# Fitting a minibinder to a DUF5615 protein

The starting design is a 71-residue minibinder that lays four strands against a DUF5615 domain-containing protein from Acidimicrobiia.

Target sequence: MRWLLDEMLPPATAAELRNLGHDATTVVETGLGGSDDAAVYEAAREHGRVIVTEDFADYAALAAHSQAADEQPATIVFVRKQCHPRGSALGPALARQLHTWAVDNAVPYPGVHWP

Starting binder: SNFIILDMKTLTDDKGNEYFILLLRLKSGKQAIAIFNRAVNHPGRQLVLTDRTREDFDAMTPESAEAILNQ

In silico complex, binder last:
């Protein structure tokens, strides 16, 4: 799966997803570090990447706005760090959750998802 | 950004279905409500209500949210 990980997520998550055979990149690696959520959202939509974020409210509002404009929303996967081990184990745990979800959802619907 | 988030809440029906309700201020200055359901491993449906206000946001129920999403 092609992923775009929010800059708030551990870099190890993207690295582990790559080890599992995904095309994973981060907001920082794409040169969008410090950009607003709208710019990140539009880049993901244009390049066919699934956004991974904890920032539910802003990305959900962007998806709703796309749908109201009769446009296909980006695919967004919401994660919660509190559901996973803390420290250095967090990044790999998130990657395993996302990998399992992607195996079960190889062609996800546009819009919002909670693994 | 073409909007500002003024408020947000989650509603849950008796079957455990979750609905996310956003109160927005659009670029025009009007308020709107975005509604979408949470489905485990299923897409949420989103709707922007351009003529909805704080009063409608406060009065929203799981039943009214579902009815709007199915239009």
């Amino acid at each position: 799966m092609r992923w775009l990980l929010d800059e708030m997520l551990p870099p190890a998550t993207a690295a582990e997803l790559r080890n599992l055979g995904h095309d994973a990149t981060t907001v920082v690696e794409t040169g969008l570090g410090g950009s607003d959520d709208a710019a990140v959202y539009e880049a993901a939509r244009e390049h066919g990447r699934v956004i991974v974020t904890e920032d539910f409210a802003d990305y959900a509002a962007l998806a709703a706005h796309s749908q109201a404009a009769d446009e296909q929303p980006a695919t967004i996967v919401f994660v919660r760090k509190q559901c996973h081990p803390r420290g250095s184990a967090l990044g790999p745990a998130l990657a395993r959750q996302l990998h399992t979800w992607a195996v079960d959802n190889a062609v996800p619907y546009p819009g919002v998802h909670w693994p | 950004s073409n909007f500002i988030i003024l408020d947000m809440k989650t509603l849950t029906d008796d079957k455990g279905n979750e609905y996310f309700i956003l109160l927005l201020r659009l670029k025009s200055g009007k308020q709107a409500i975005a509604i979408f359901n949470r489905a485990v491993n299923h897409p949420g449906r989103q709707l922007v209500l351009t003529d909805r206000t704080r009063e409608d946001f406060d009065a929203m129920t799981p039943e009214s949210a579902e009815a709007i999403l199915n239009q």

Binder residues F3, I5, M8, L22, Q46 and V48 line a helical, alanine-rich stretch of the target running from F56 to A68. Binder F20 and F36 span the gap between that helix and target loop residue W114. Binder R38 also meets W114, close to target R80, while binder P43 rests on target Y109.

All structures and outcomes here are computed predictions, with no measurements behind them. Every substitution is in the binder, and each variant is built on and compared with the running best, initially the starting design.

## Strand 4 and the surrounding contacts

Problem: What happens to target binding when the binder carries N2R + R45E + Q46E?

Solution: Binding is predicted to deteriorate. Originally, binder N2 grazes target H65, while R45 brushes target Q67 and Q46 rests against it. The variant cannot be placed reliably on the target, and the effects of its three charge changes cannot be separated.

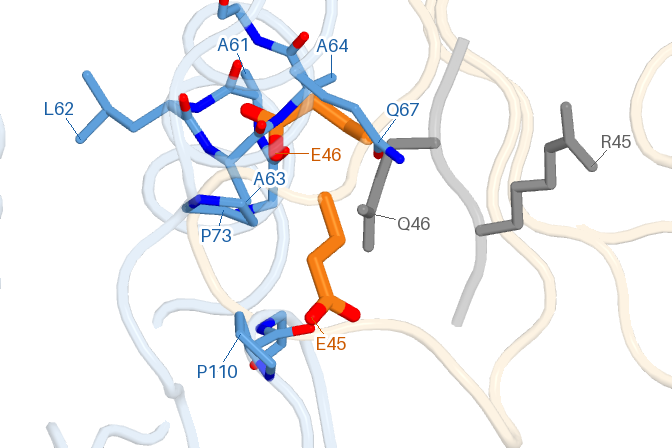
R45E and Q46E overlaid on the earlier pose near target Q67, with old side chains gray, new ones orange and target residues blue. Only one of the repeated predictions is pictured each time, with dashes for its possible hydrogen bonds; the description keeps to bonds found in a majority of the models.

Problem: With M8V + P43G + Q46E, would the binder hold the target more firmly?

Solution: No, less firmly, according to the prediction. The original residues meet target A57, Y109 and Q67, respectively, and no dependable pose emerges without them. Valine shortens a side chain and glycine may loosen a loop, but neither is tested alone.

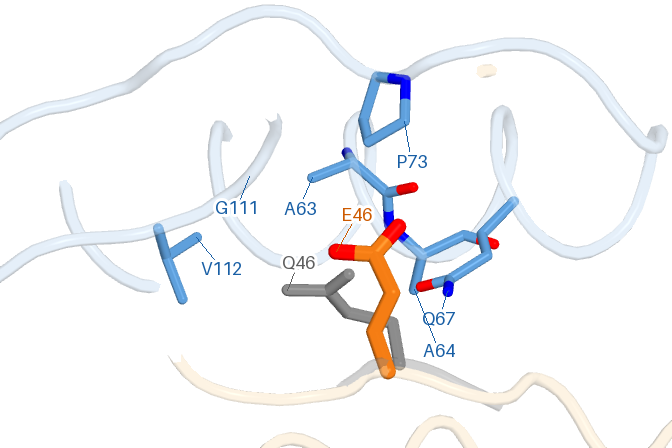
Q46E superimposed on the earlier pose beside target A64, Q67 and G111.

## The hydrophobic face and its charged neighbor

Problem: Does F20W + R38V + Q46R leave the target bound more firmly than the running best does?

Solution: No, the modelled hold is weaker. Binder F20 normally lies against target F56 and W114, with R38 also on W114 and Q46 on target Q67. The variant's placement is uncertain. Tryptophan may crowd the aromatic patch, though either accompanying substitution could be responsible.

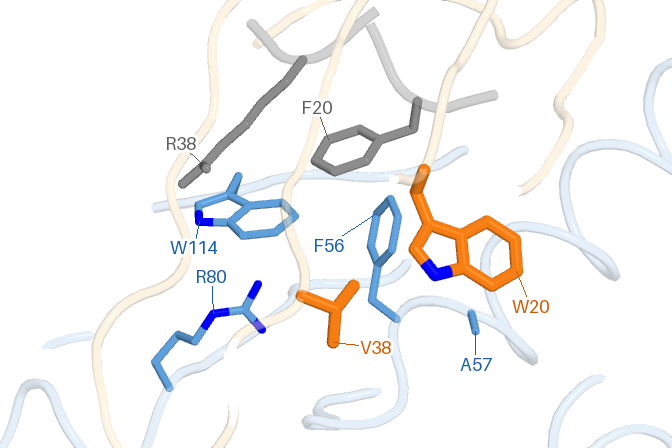
F20W and R38V with target F56, R80 and W114.

Problem: How should I5V + R38K + V40A rank against the running best?

Solution: About level in predicted binding. Binder V5 keeps target A57 but loses A61, and K38, like the arginine, touches target W114 near the positive R80. Position 40 shifts its glancing contact from target W114 to Y109, and binder F36 loses W114. These losses appear tolerable, but the substitutions are not kept.

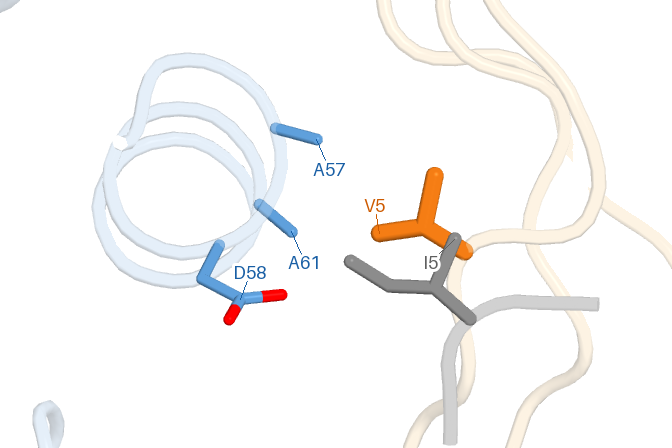
I5V beside target A57, D58 and A61.

Problem: Does F3Y + I5V + F36K retain less affinity than the running best?

Solution: Yes, it is expected to retain less. Binder F3 and I5 originally cover the helix around target A61, and F36 contacts target A60, V112 and W114. No convincing complex forms for the variant. Since I5V is tolerated in the previous combination, suspicion falls on the hydroxyl and the charge introduced at hydrophobic contacts.

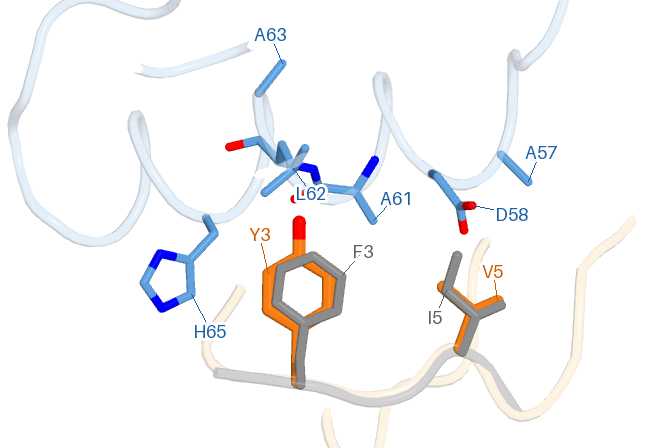
F3Y and I5V laid over the earlier pose near target A57, A61, L62 and H65.

Problem: What happens to binding with R38K alone?

Solution: Predicted binding stays about level. Lysine keeps the contact with target W114 and this time is no longer close to target R80. Elsewhere, binder L22 trades target A60 for A57, L24 replaces I5 on target A61, and Q46 gains a hydrogen bond to target Y109. The reshuffle brings no clear benefit, so R38 stays.

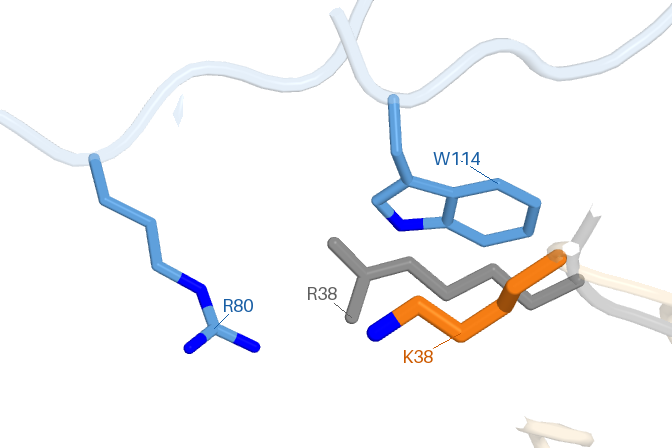
R38K with target R80 and W114.

## The start of the helix and the loop contacts

Problem: Would M8F give the binder a firmer hold?

Solution: No, the computed hold is looser. Binder M8 lies against target A57, whereas the phenylalanine variant has no trustworthy placement. A rigid ring may fit poorly where a flexible methionine can adapt.

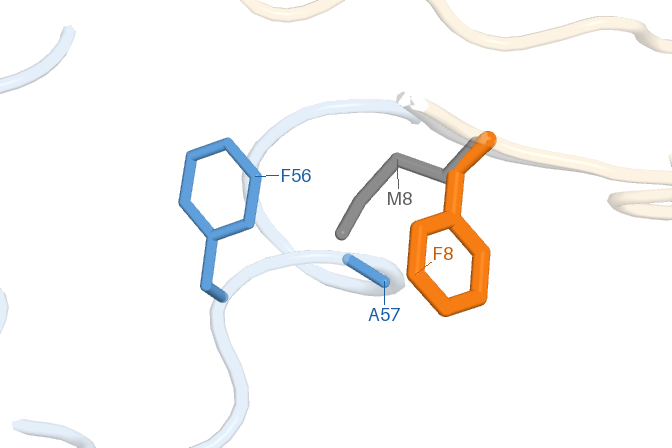
M8F overlaid on the earlier pose next to target F56 and A57.

Problem: Is the target bound more firmly after N41L?

Solution: No, it is predicted to be bound less firmly. Binder N41 sits in a loop and only skims target N105, yet the leucine variant finds no reliable pose. So faint a contact does not explain the result.

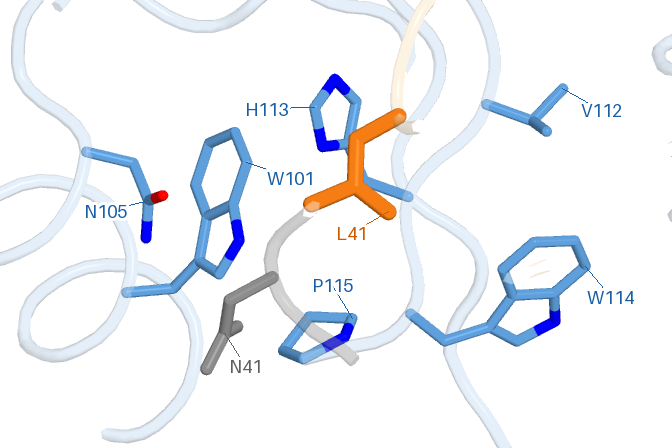
N41L on the earlier pose, near target W101, N105 and W114.

Problem: Where should P43K + Q46E + T50H rank against the running best?

Solution: Below it in predicted binding. Binder P43 and Q46 originally touch target Y109 and Q67, while T50 has no lasting contact; the new arrangement is unresolved. Every variant containing Q46E has fared worse, which suggests a negative charge is unwelcome there, although other substitutions always accompany it.

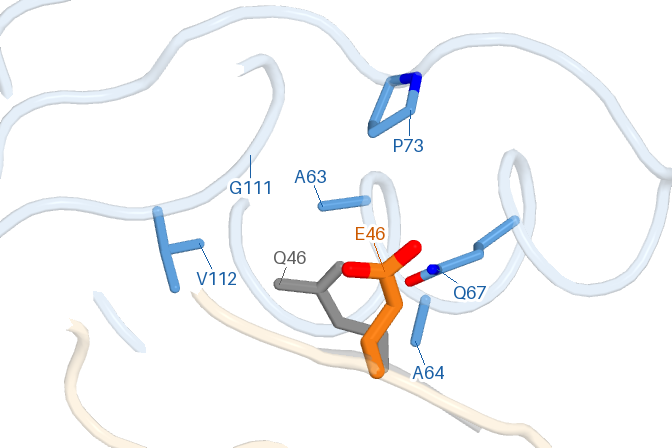
Q46E placed on the earlier pose among target A64, Q67 and V112.

Problem: Does M8L retain less affinity than the running best?

Solution: Yes, its predicted affinity is lower. Methionine's contact with target A57 again gives way to an uncertain pose. Leucine is hydrophobic and similar in size, so this result and M8F together suggest that the site suits an unbranched, flexible chain.

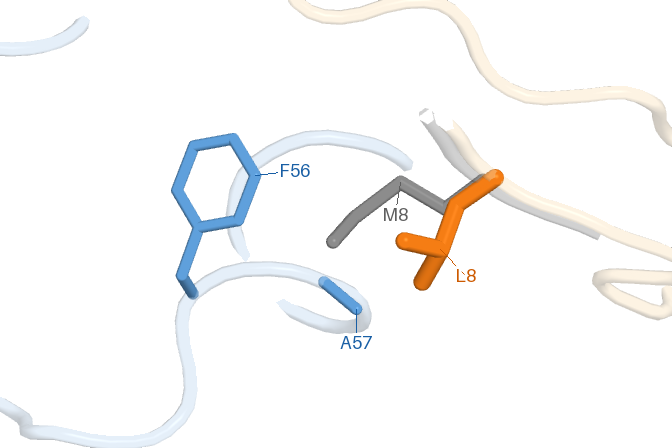
M8L superimposed on the earlier pose by target F56 and A57.

## Along the helix

Problem: How does binding respond to F3Y alone?

Solution: It is predicted to weaken. Binder F3 nestles against target A61, L62 and H65, and adding just a hydroxyl leaves the complex poorly defined. That group may lack room or a hydrogen-bond partner. F3Y could therefore account for the decline of F3Y + I5V + F36K, though that does not clear F36K.

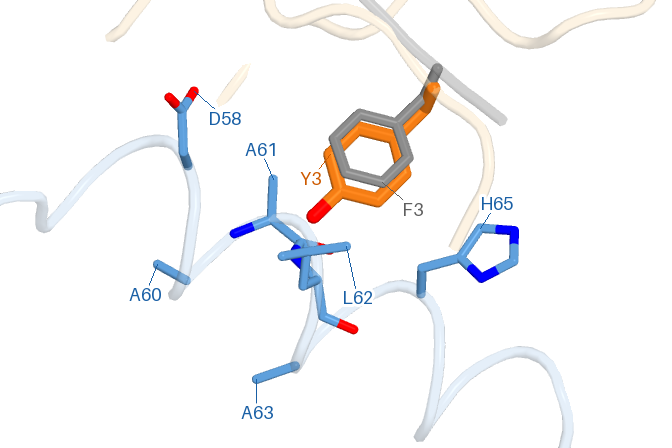
F3Y laid onto the earlier pose beside target A61, L62 and H65.

Problem: Would a binder carrying Q46P grip the target more firmly?

Solution: No, a weaker grip is expected. Glutamine rests on target Q67, while the proline variant cannot be positioned with confidence. Proline removes a polar side chain and a backbone hydrogen-bond donor, so it may disturb strand 4 as well as the contact.

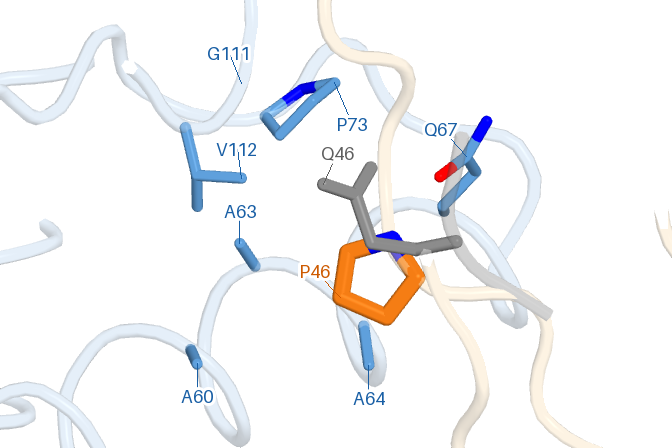
Q46P overlaid on the earlier pose near target Q67, G111 and V112.

Problem: Does F36G leave the target more firmly bound?

Solution: No, modelled binding is weaker. Binder F36 links target A60 on the helix with V112 and W114 in the loop, and no settled pose remains without it. Glycine probably leaves a cavity and may also destabilize strand 3.

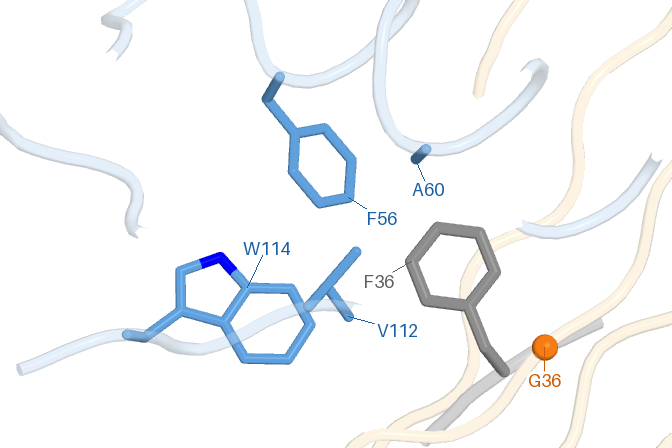
F36G with target F56, A60, V112 and W114.

Problem: How should A32I rank against the running best?

Solution: Far above it in predicted binding, making this the new running best. Binder A32 has no consistent target contact, and isoleucine only brushes target A64 and A68. Elsewhere, binder N2, L24 and Q46 gain packing against target H65, A61 and G111, respectively, while I5 loses target A57 and F36 loses target W114.

The light direct contact hardly explains so large a gain. Isoleucine is hydrophobic and favors strands, so it may steady strand 3 and help seat the whole sheet against the helix.

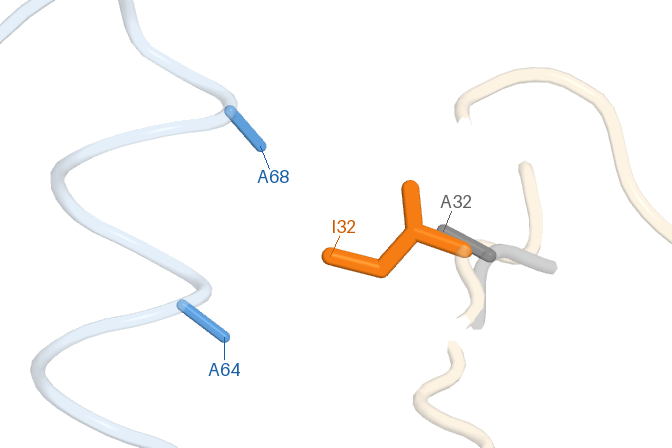
A32I near target A64 and A68, with the old binder laid onto the new pose.

Problem: Added to A32I, does I4E + L47T + T50K retain less affinity than the running best?

Solution: No, it has more predicted affinity and becomes the running best. None of the replaced residues touches the target steadily. Binder K50 now lies against target A68, donates a hydrogen bond to its backbone and forms a salt bridge with target D70. Binder T47 grazes target Q67, and E4 makes no lasting contact.

Lysine's long, positively tipped chain suits a helix end with an acidic neighbor. It is the likeliest contributor, although no variant isolates it.

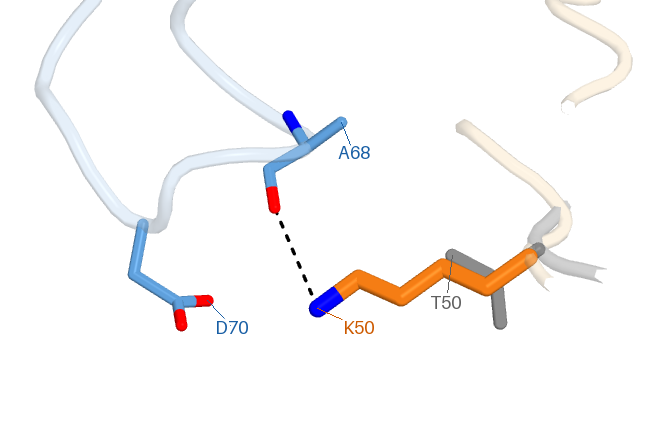
T50K with target A68 and D70.

Problem: What happens to binding when this running best takes on L24K + I32M + N37D?

Solution: Predicted binding deteriorates sharply, and the substitutions are dropped. Beforehand, binder L24 rests on target A61, I32 now sits against target A68, and N37 skims target W114. Afterward, no credible pose is found. Burying lysine against alanine could be costly, as could losing isoleucine's branched shape, but the three effects are not separable.

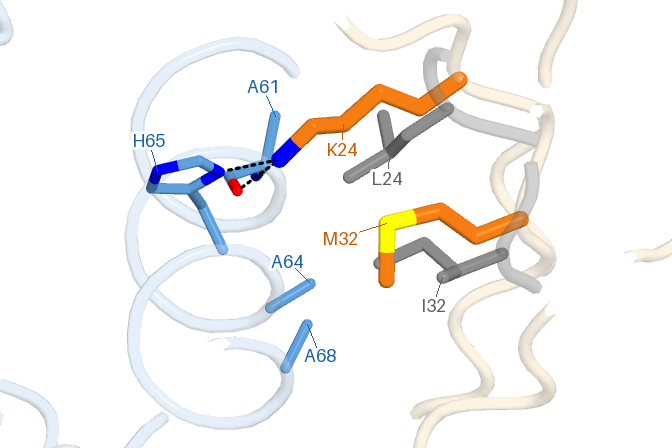
L24K and I32M with target A61, A64, H65 and A68.

## The whole interface

The best design overall carries I4E + A32I + L47T + T50K. Its predicted binding is far better than that of the starting design, and its interface is modelled with confidence.

Final binder: SNFEILDMKTLTDDKGNEYFILLLRLKSGKQIIAIFNRAVNHPGRQTVLKDRTREDFDAMTPESAEAILNQ

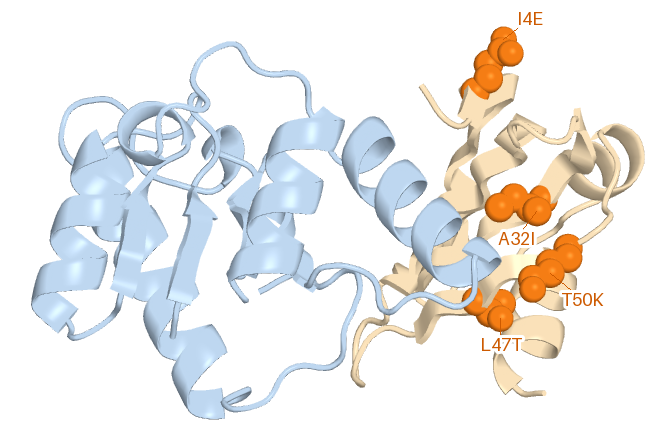
The final complex, with the target pale blue, the binder pale orange and side chains that differ from the start shown as orange spheres.

The predictions favor a hydrophobic sheet covering the target's helical alanines, whose small side chains let larger ones approach closely. Binder F3, I5, L22 and L24 surround target A61, a flexible M8 reaches target A57, and branched I32 and V48 meet target A68. Phenylalanines suit the junction of helix and loop, with F20 on target F56 and W114, and F36 on target F56, A60 and V112.

At the rim, they favor polar partners: K50 for target D70 and the A68 backbone, Q46 for the backbone of target V112, and the binder's G44 backbone for target Y109. Binder position 38 accepts arginine or lysine.

They disfavor tyrosine at binder position 3, leucine or phenylalanine at 8, glycine at 36, leucine at 41 and proline at 46. Charges on the hydrophobic face and glutamate at 46 also look best avoided, although that evidence comes only from combined substitutions.